Substitutions in a minibinder against a Hahella pyrophosphokinase

The target was 2-amino-4-hydroxy-6-hydroxymethyldihydropteridine pyrophosphokinase from Hahella.

Target sequence: MTICYVGLGSNLSQPEQQLRQALSALKDISGVQLLQASSLYRSAPLGAPDQPWYVNAVAQLETSLEPLALLRELQTIENSQGRVRQGERWSPRTLDLDLLLFGEQTIDSEALTVPHYAMHERNFVIFPLAEIAPSCVIPGIGSISALLATLPQEGIERME

Starting minibinder: MEFTEEDLKELFEFMKKEVEAELEELLKVAKNPAEFRYLFVAAIREMQDGFFEVLEGKGVSGSKIRQYWRKFDKEFYKIKQEYARKFQ

All structures and binding outcomes described here were predicted by a computer model, not measured.

The first round tried R45A in the binder's second helix, where the arginine hydrogen-bonded to target S43 and N56 and lay against Y54 and F124. Predicted binding was far weaker, and the starting design remained the incumbent. The variant could not be placed reliably, probably because alanine offered neither the reach nor the hydrogen-bond donors this site called for.

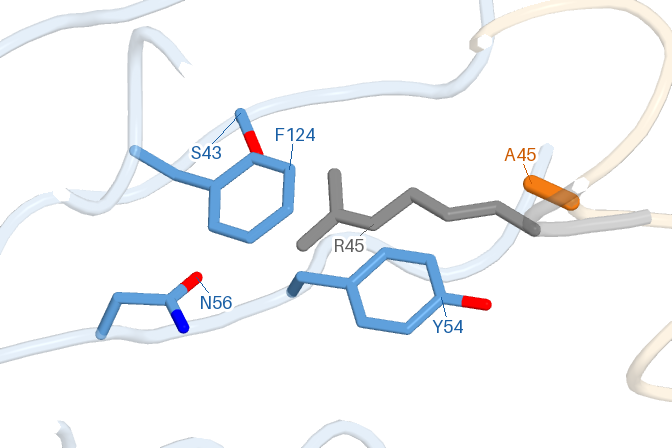
R45A overlaid on the earlier pose, with the old side chain gray, the new one orange and target S43, Y54, N56 and F124 blue. These views use one predicted model apiece and draw its polar contacts as dashes; the text follows the consensus of the predictions, so the two can differ.

Round two made R66K+D73E in the third helix. Binder R66 formed a salt bridge with target E78 and hydrogen bonds with N79 and the P92 backbone, while binder D73 engaged target Y117 and R122. Predicted binding grew stronger, and both substitutions were kept. K66 gave up target N79 but added a salt bridge to D96 and a hydrogen bond to the L95 backbone; E73 kept the aspartate's partners. Lysine may have fitted better between the acidic groups, though neither substitution was tested alone.

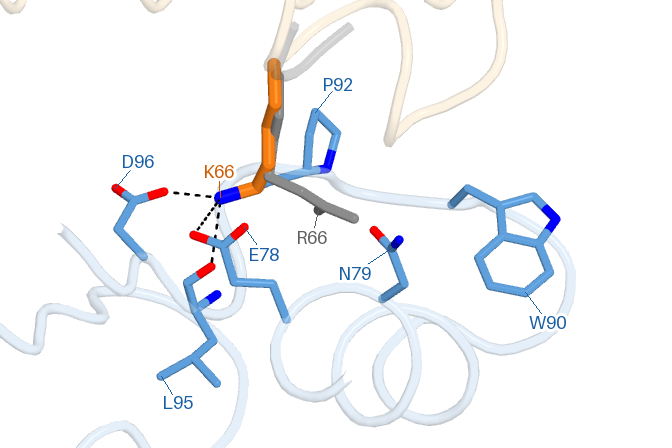
R66K among target E78, N79, P92, L95 and D96.

Next came K74V+Y77K, further along that helix. Binder K74 paired with target D108 and contacted S109, T113 and Y117, and binder Y77 rested on target Y117, A118 and E121. The pair was rejected for much weaker predicted binding. No dependable pose emerged, but removing a salt bridge and an aromatic surface together was a plausible cause.

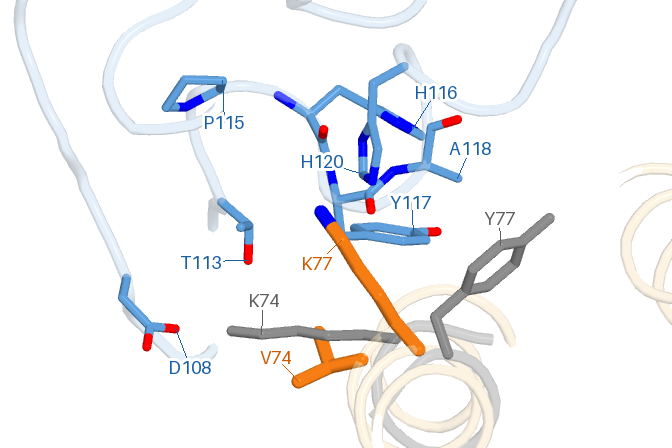
K74V+Y77K overlaid on the earlier pose beside target D108, T113, Y117 and A118.

Round four tested S63L, at a third-helix serine that only grazed target N79. Predicted binding weakened, so serine stayed. The leucine made marginal contact with target Q75, and binder E56 lost its packing against target P92. The extra bulk may have shifted the binder without finding a useful hydrophobic surface.

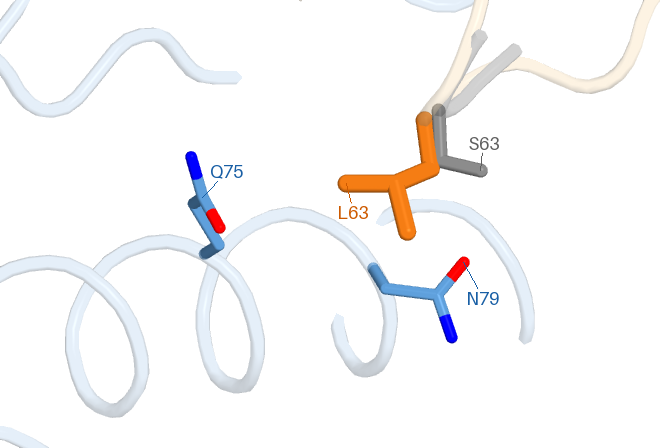
S63L near target Q75 and N79.

In round five, Y38F+A42E changed two second-helix residues that leaned on target L46, with Y38 also touching target P152. Predicted binding was essentially unchanged, and the incumbent stood. F38 retained only P152, while E42 still met L46. The site appeared to tolerate the pair without profiting from it.

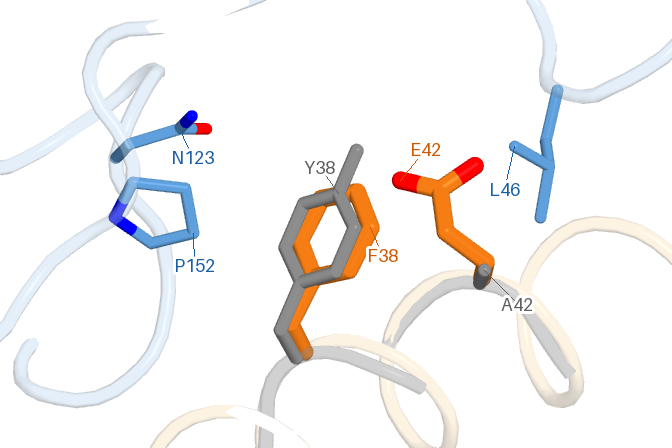
Y38F+A42E with target L46, N123 and P152.

Round six combined E46N+F52Q+K71R+E73K. In the second helix, E46 had no consistent partner and F52 lay against target P92 and R93. In the third, K71 paired with target E110, and E73 with target R122 while also contacting Y117. Predicted binding came out far weaker, and the set was dropped. The pose was uncertain; putting a positive charge opposite R122 was a likely culprit, but its effect was not isolated.

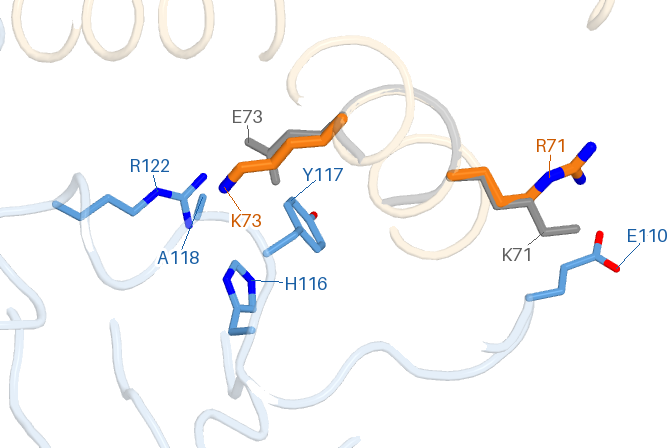
E73K+K71R overlaid on the earlier pose near target E110, Y117 and R122.

Round seven made R70L in the third helix, replacing an arginine that bridged target E78 and D98 and hydrogen-bonded to the L97 backbone. The result was much weaker predicted binding, and arginine was retained. Leucine merely brushed target Y117. Other contacts came and went, but apparently none made up for removing a positive charge from this acidic patch.

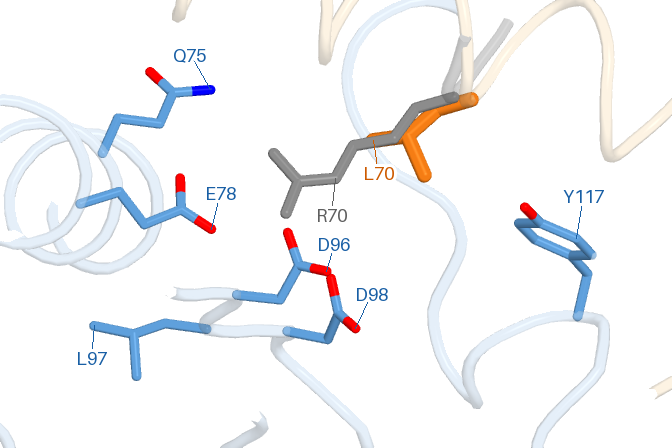
R70L with target E78, L97, D98 and Y117.

Round eight tried R45H+R70Q+Y77F+K80E. In the incumbent, R45 lay against target Y54 and F124, R70 held the acidic patch, Y77 covered target Y117, A118 and E121, and K80 paired with that same glutamate. Predicted binding weakened sharply, and nothing was carried forward. There was no trustworthy pose to inspect, though shortening both arginines and placing an acid near E121 could each have contributed.

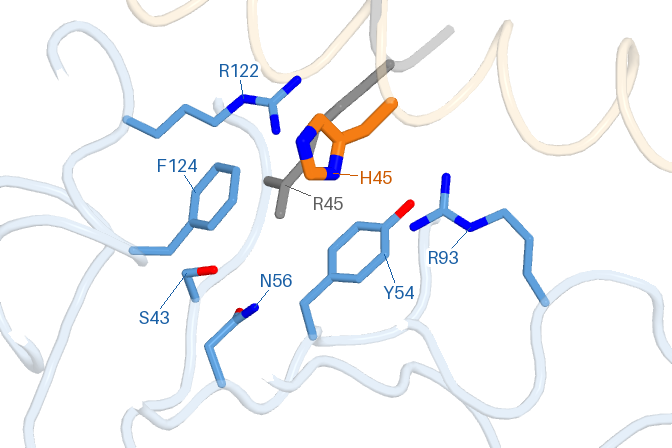
R45H among target S43, Y54, N56 and F124.

Round nine introduced A34R+A42E+E46I+F52E along the second helix. A34 just reached target T150, A42 touched target L46, E46 lacked a stable partner, and F52 rested on target P92 and R93. Stronger predicted binding made this the new incumbent. R34 hydrogen-bonded to the backbones of target A149 and T150 and lay along T150, L151 and P152. E42 kept the L46 contact, I46 skimmed target Y54, and E52 sat near the like-charged target D96. Binder R37 and D49 also gained polar contacts, while K66 let go of target P92. The long reach of R34 was an attractive explanation, but the credit belonged to the group.

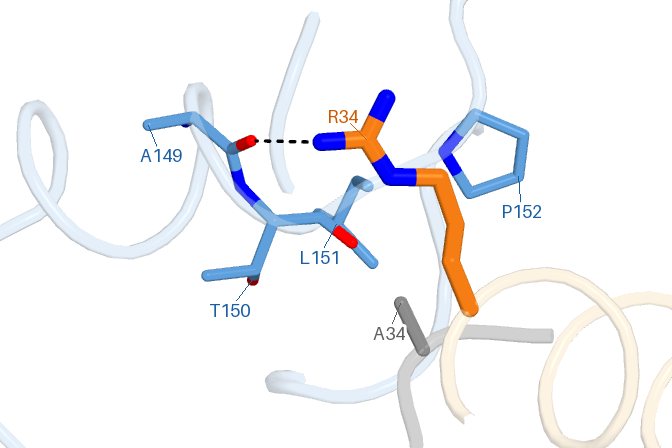
A34R beside target A149, T150, L151 and P152.

Round ten tested Y38E+E52D, where the tyrosine lay against target L46 and P152 and the glutamate sat near target D96. Predicted binding was far weaker, so the incumbent held. D52 found a salt bridge to target R93, but E38 lost L46, and binder R34 and R37 lost polar contacts. A charge may have suited the nonpolar surface facing position 38 poorly, although the shorter acid at 52 could also have mattered.

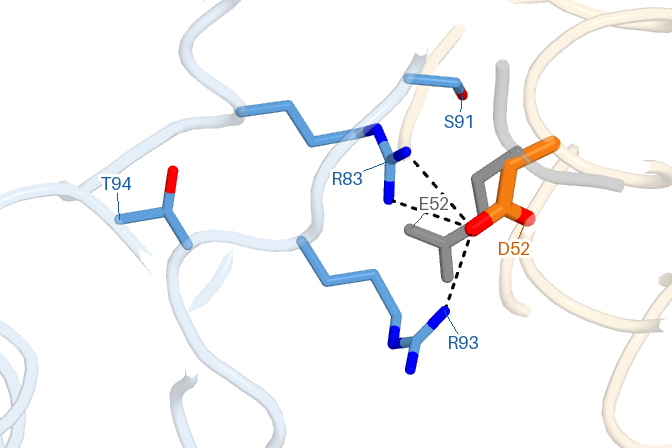
E52D with target R83, S91, R93 and T94.

Round eleven made K71L, at the lysine paired with target E110. Predicted binding stayed about level, and the substitution was not adopted. Leucine hardly reached E110, and binder R34 and R37 shed some contacts. The salt bridge seemed dispensable, as is common for charge pairs exposed to water.

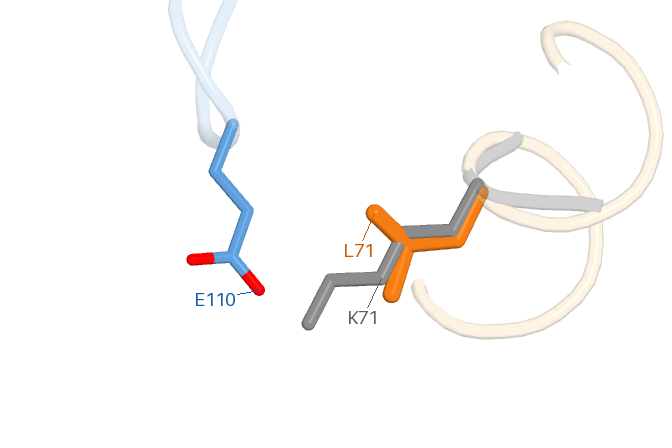
K71L next to target E110.

In round twelve, G62L replaced a third-helix glycine that had only fleeting contact with target N79. Predicted binding strengthened, and the variant became the incumbent. L62 settled against target G82 and T94, while binder D49 gained a hydrogen bond to target N11 and binder E52 one to the T94 backbone. Leucine probably filled unused space, and may also have steadied the helix.

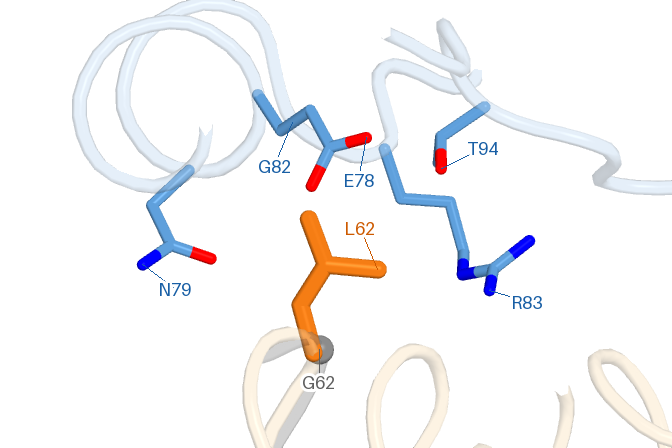
G62L among target N79, G82, R83 and T94.

Round thirteen combined R34Y+R45F+E53S+L62H. By then R34 contacted target L151, P152 and E154, and R45 hydrogen-bonded to target S43 and N56 beside Y54 and F124. E53 touched target P92, and L62 met target G82 and T94. The set gave much weaker predicted binding and was discarded. Y34 moved to target T150, F45 to target R122 and F124, and S53 to target W90, while H62 only grazed target E78 and N79. The arginines' hydrogen bonds vanished, as did those of binder Q48 and D49, suggesting that new packing could not replace the polar network.

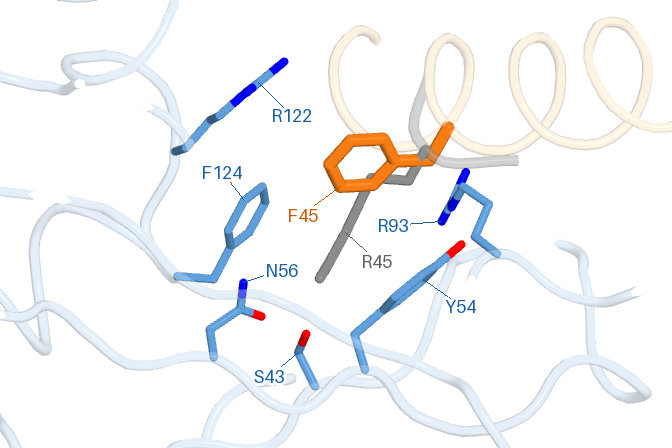
R45F with target S43, Y54, N56, R122 and F124.

Round fourteen tried Q48M+R70S. Second-helix Q48 lay against target R93 and hydrogen-bonded to D96, while R70 still engaged target E78, L97 and D98. Predicted binding became far weaker, leaving the incumbent in place. No reliable pose was found. Given R70L, losing the arginine could have been enough, so the effect of methionine remained unknown.

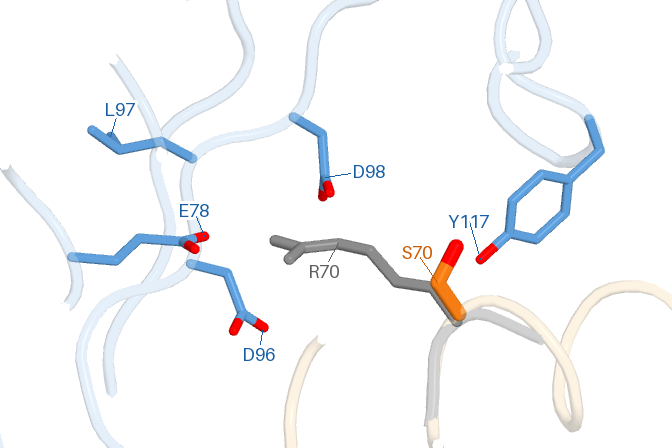
R70S overlaid on the earlier pose near target E78, L97 and D98.

Round fifteen made E52Q. The glutamate formed a salt bridge with target R83 and a hydrogen bond with the T94 backbone, but sat close to the negative D96. Predicted binding was weaker, and glutamate stayed. Q52 turned to target P92, packing there and hydrogen-bonding to its backbone, while binder L62 and K66 lost contacts with T94. The attraction to R83 apparently outweighed any repulsion from D96.

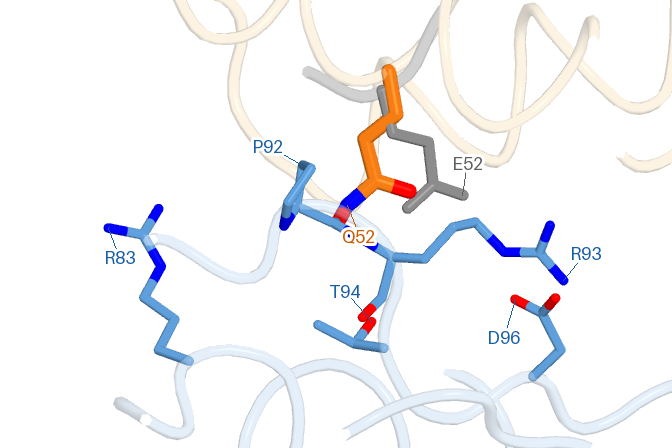
E52Q among target R83, P92, T94 and D96.

The best design was therefore the one from round twelve, carrying A34R+A42E+E46I+F52E+G62L+R66K+D73E. Its predicted binding was far stronger than the starting design's, and its interface was modelled with confidence.

Final minibinder: MEFTEEDLKELFEFMKKEVEAELEELLKVAKNPREFRYLFVEAIRIMQDGFEEVLEGKGVSLSKIKQYWRKFEKEFYKIKQEYARKFQ

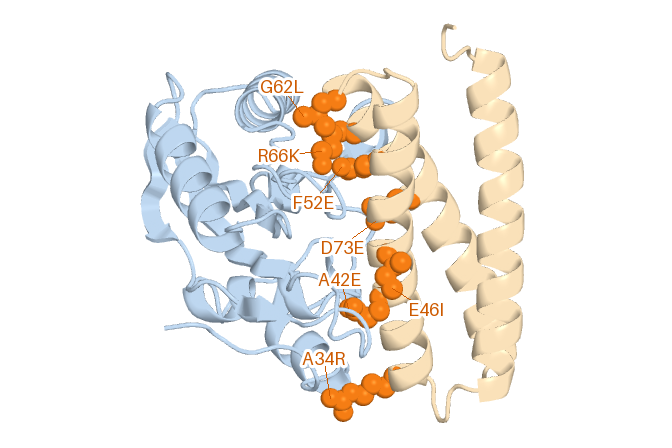
The final complex, with the target pale blue, the binder pale orange and the substituted side chains as orange spheres.

Against this target, the predictions favored two helices presenting well-matched charges and hydrogen bonds. The clearest requirements were binder R45, reaching target S43 and N56 beside Y54 and F124, and binder R70, bridging target E78 and D98. Single substitutions also supported leucine at 62 against target G82 and T94, glutamate at 52 facing target R83, and a small serine over leucine at 63.

Evidence from combined substitutions was less direct. It favored arginine at binder position 34, an aromatic ring at 38, tyrosine at 77, lysines at 66 and 74 facing target D96 and D108, and an acid at 73 facing target R122. Position 71 was forgiving. The predictions argued against replacing either central arginine, neutralizing E52 or adding bulk at 63, and more tentatively against an acid at 38 or reversed charges at 73 and 80.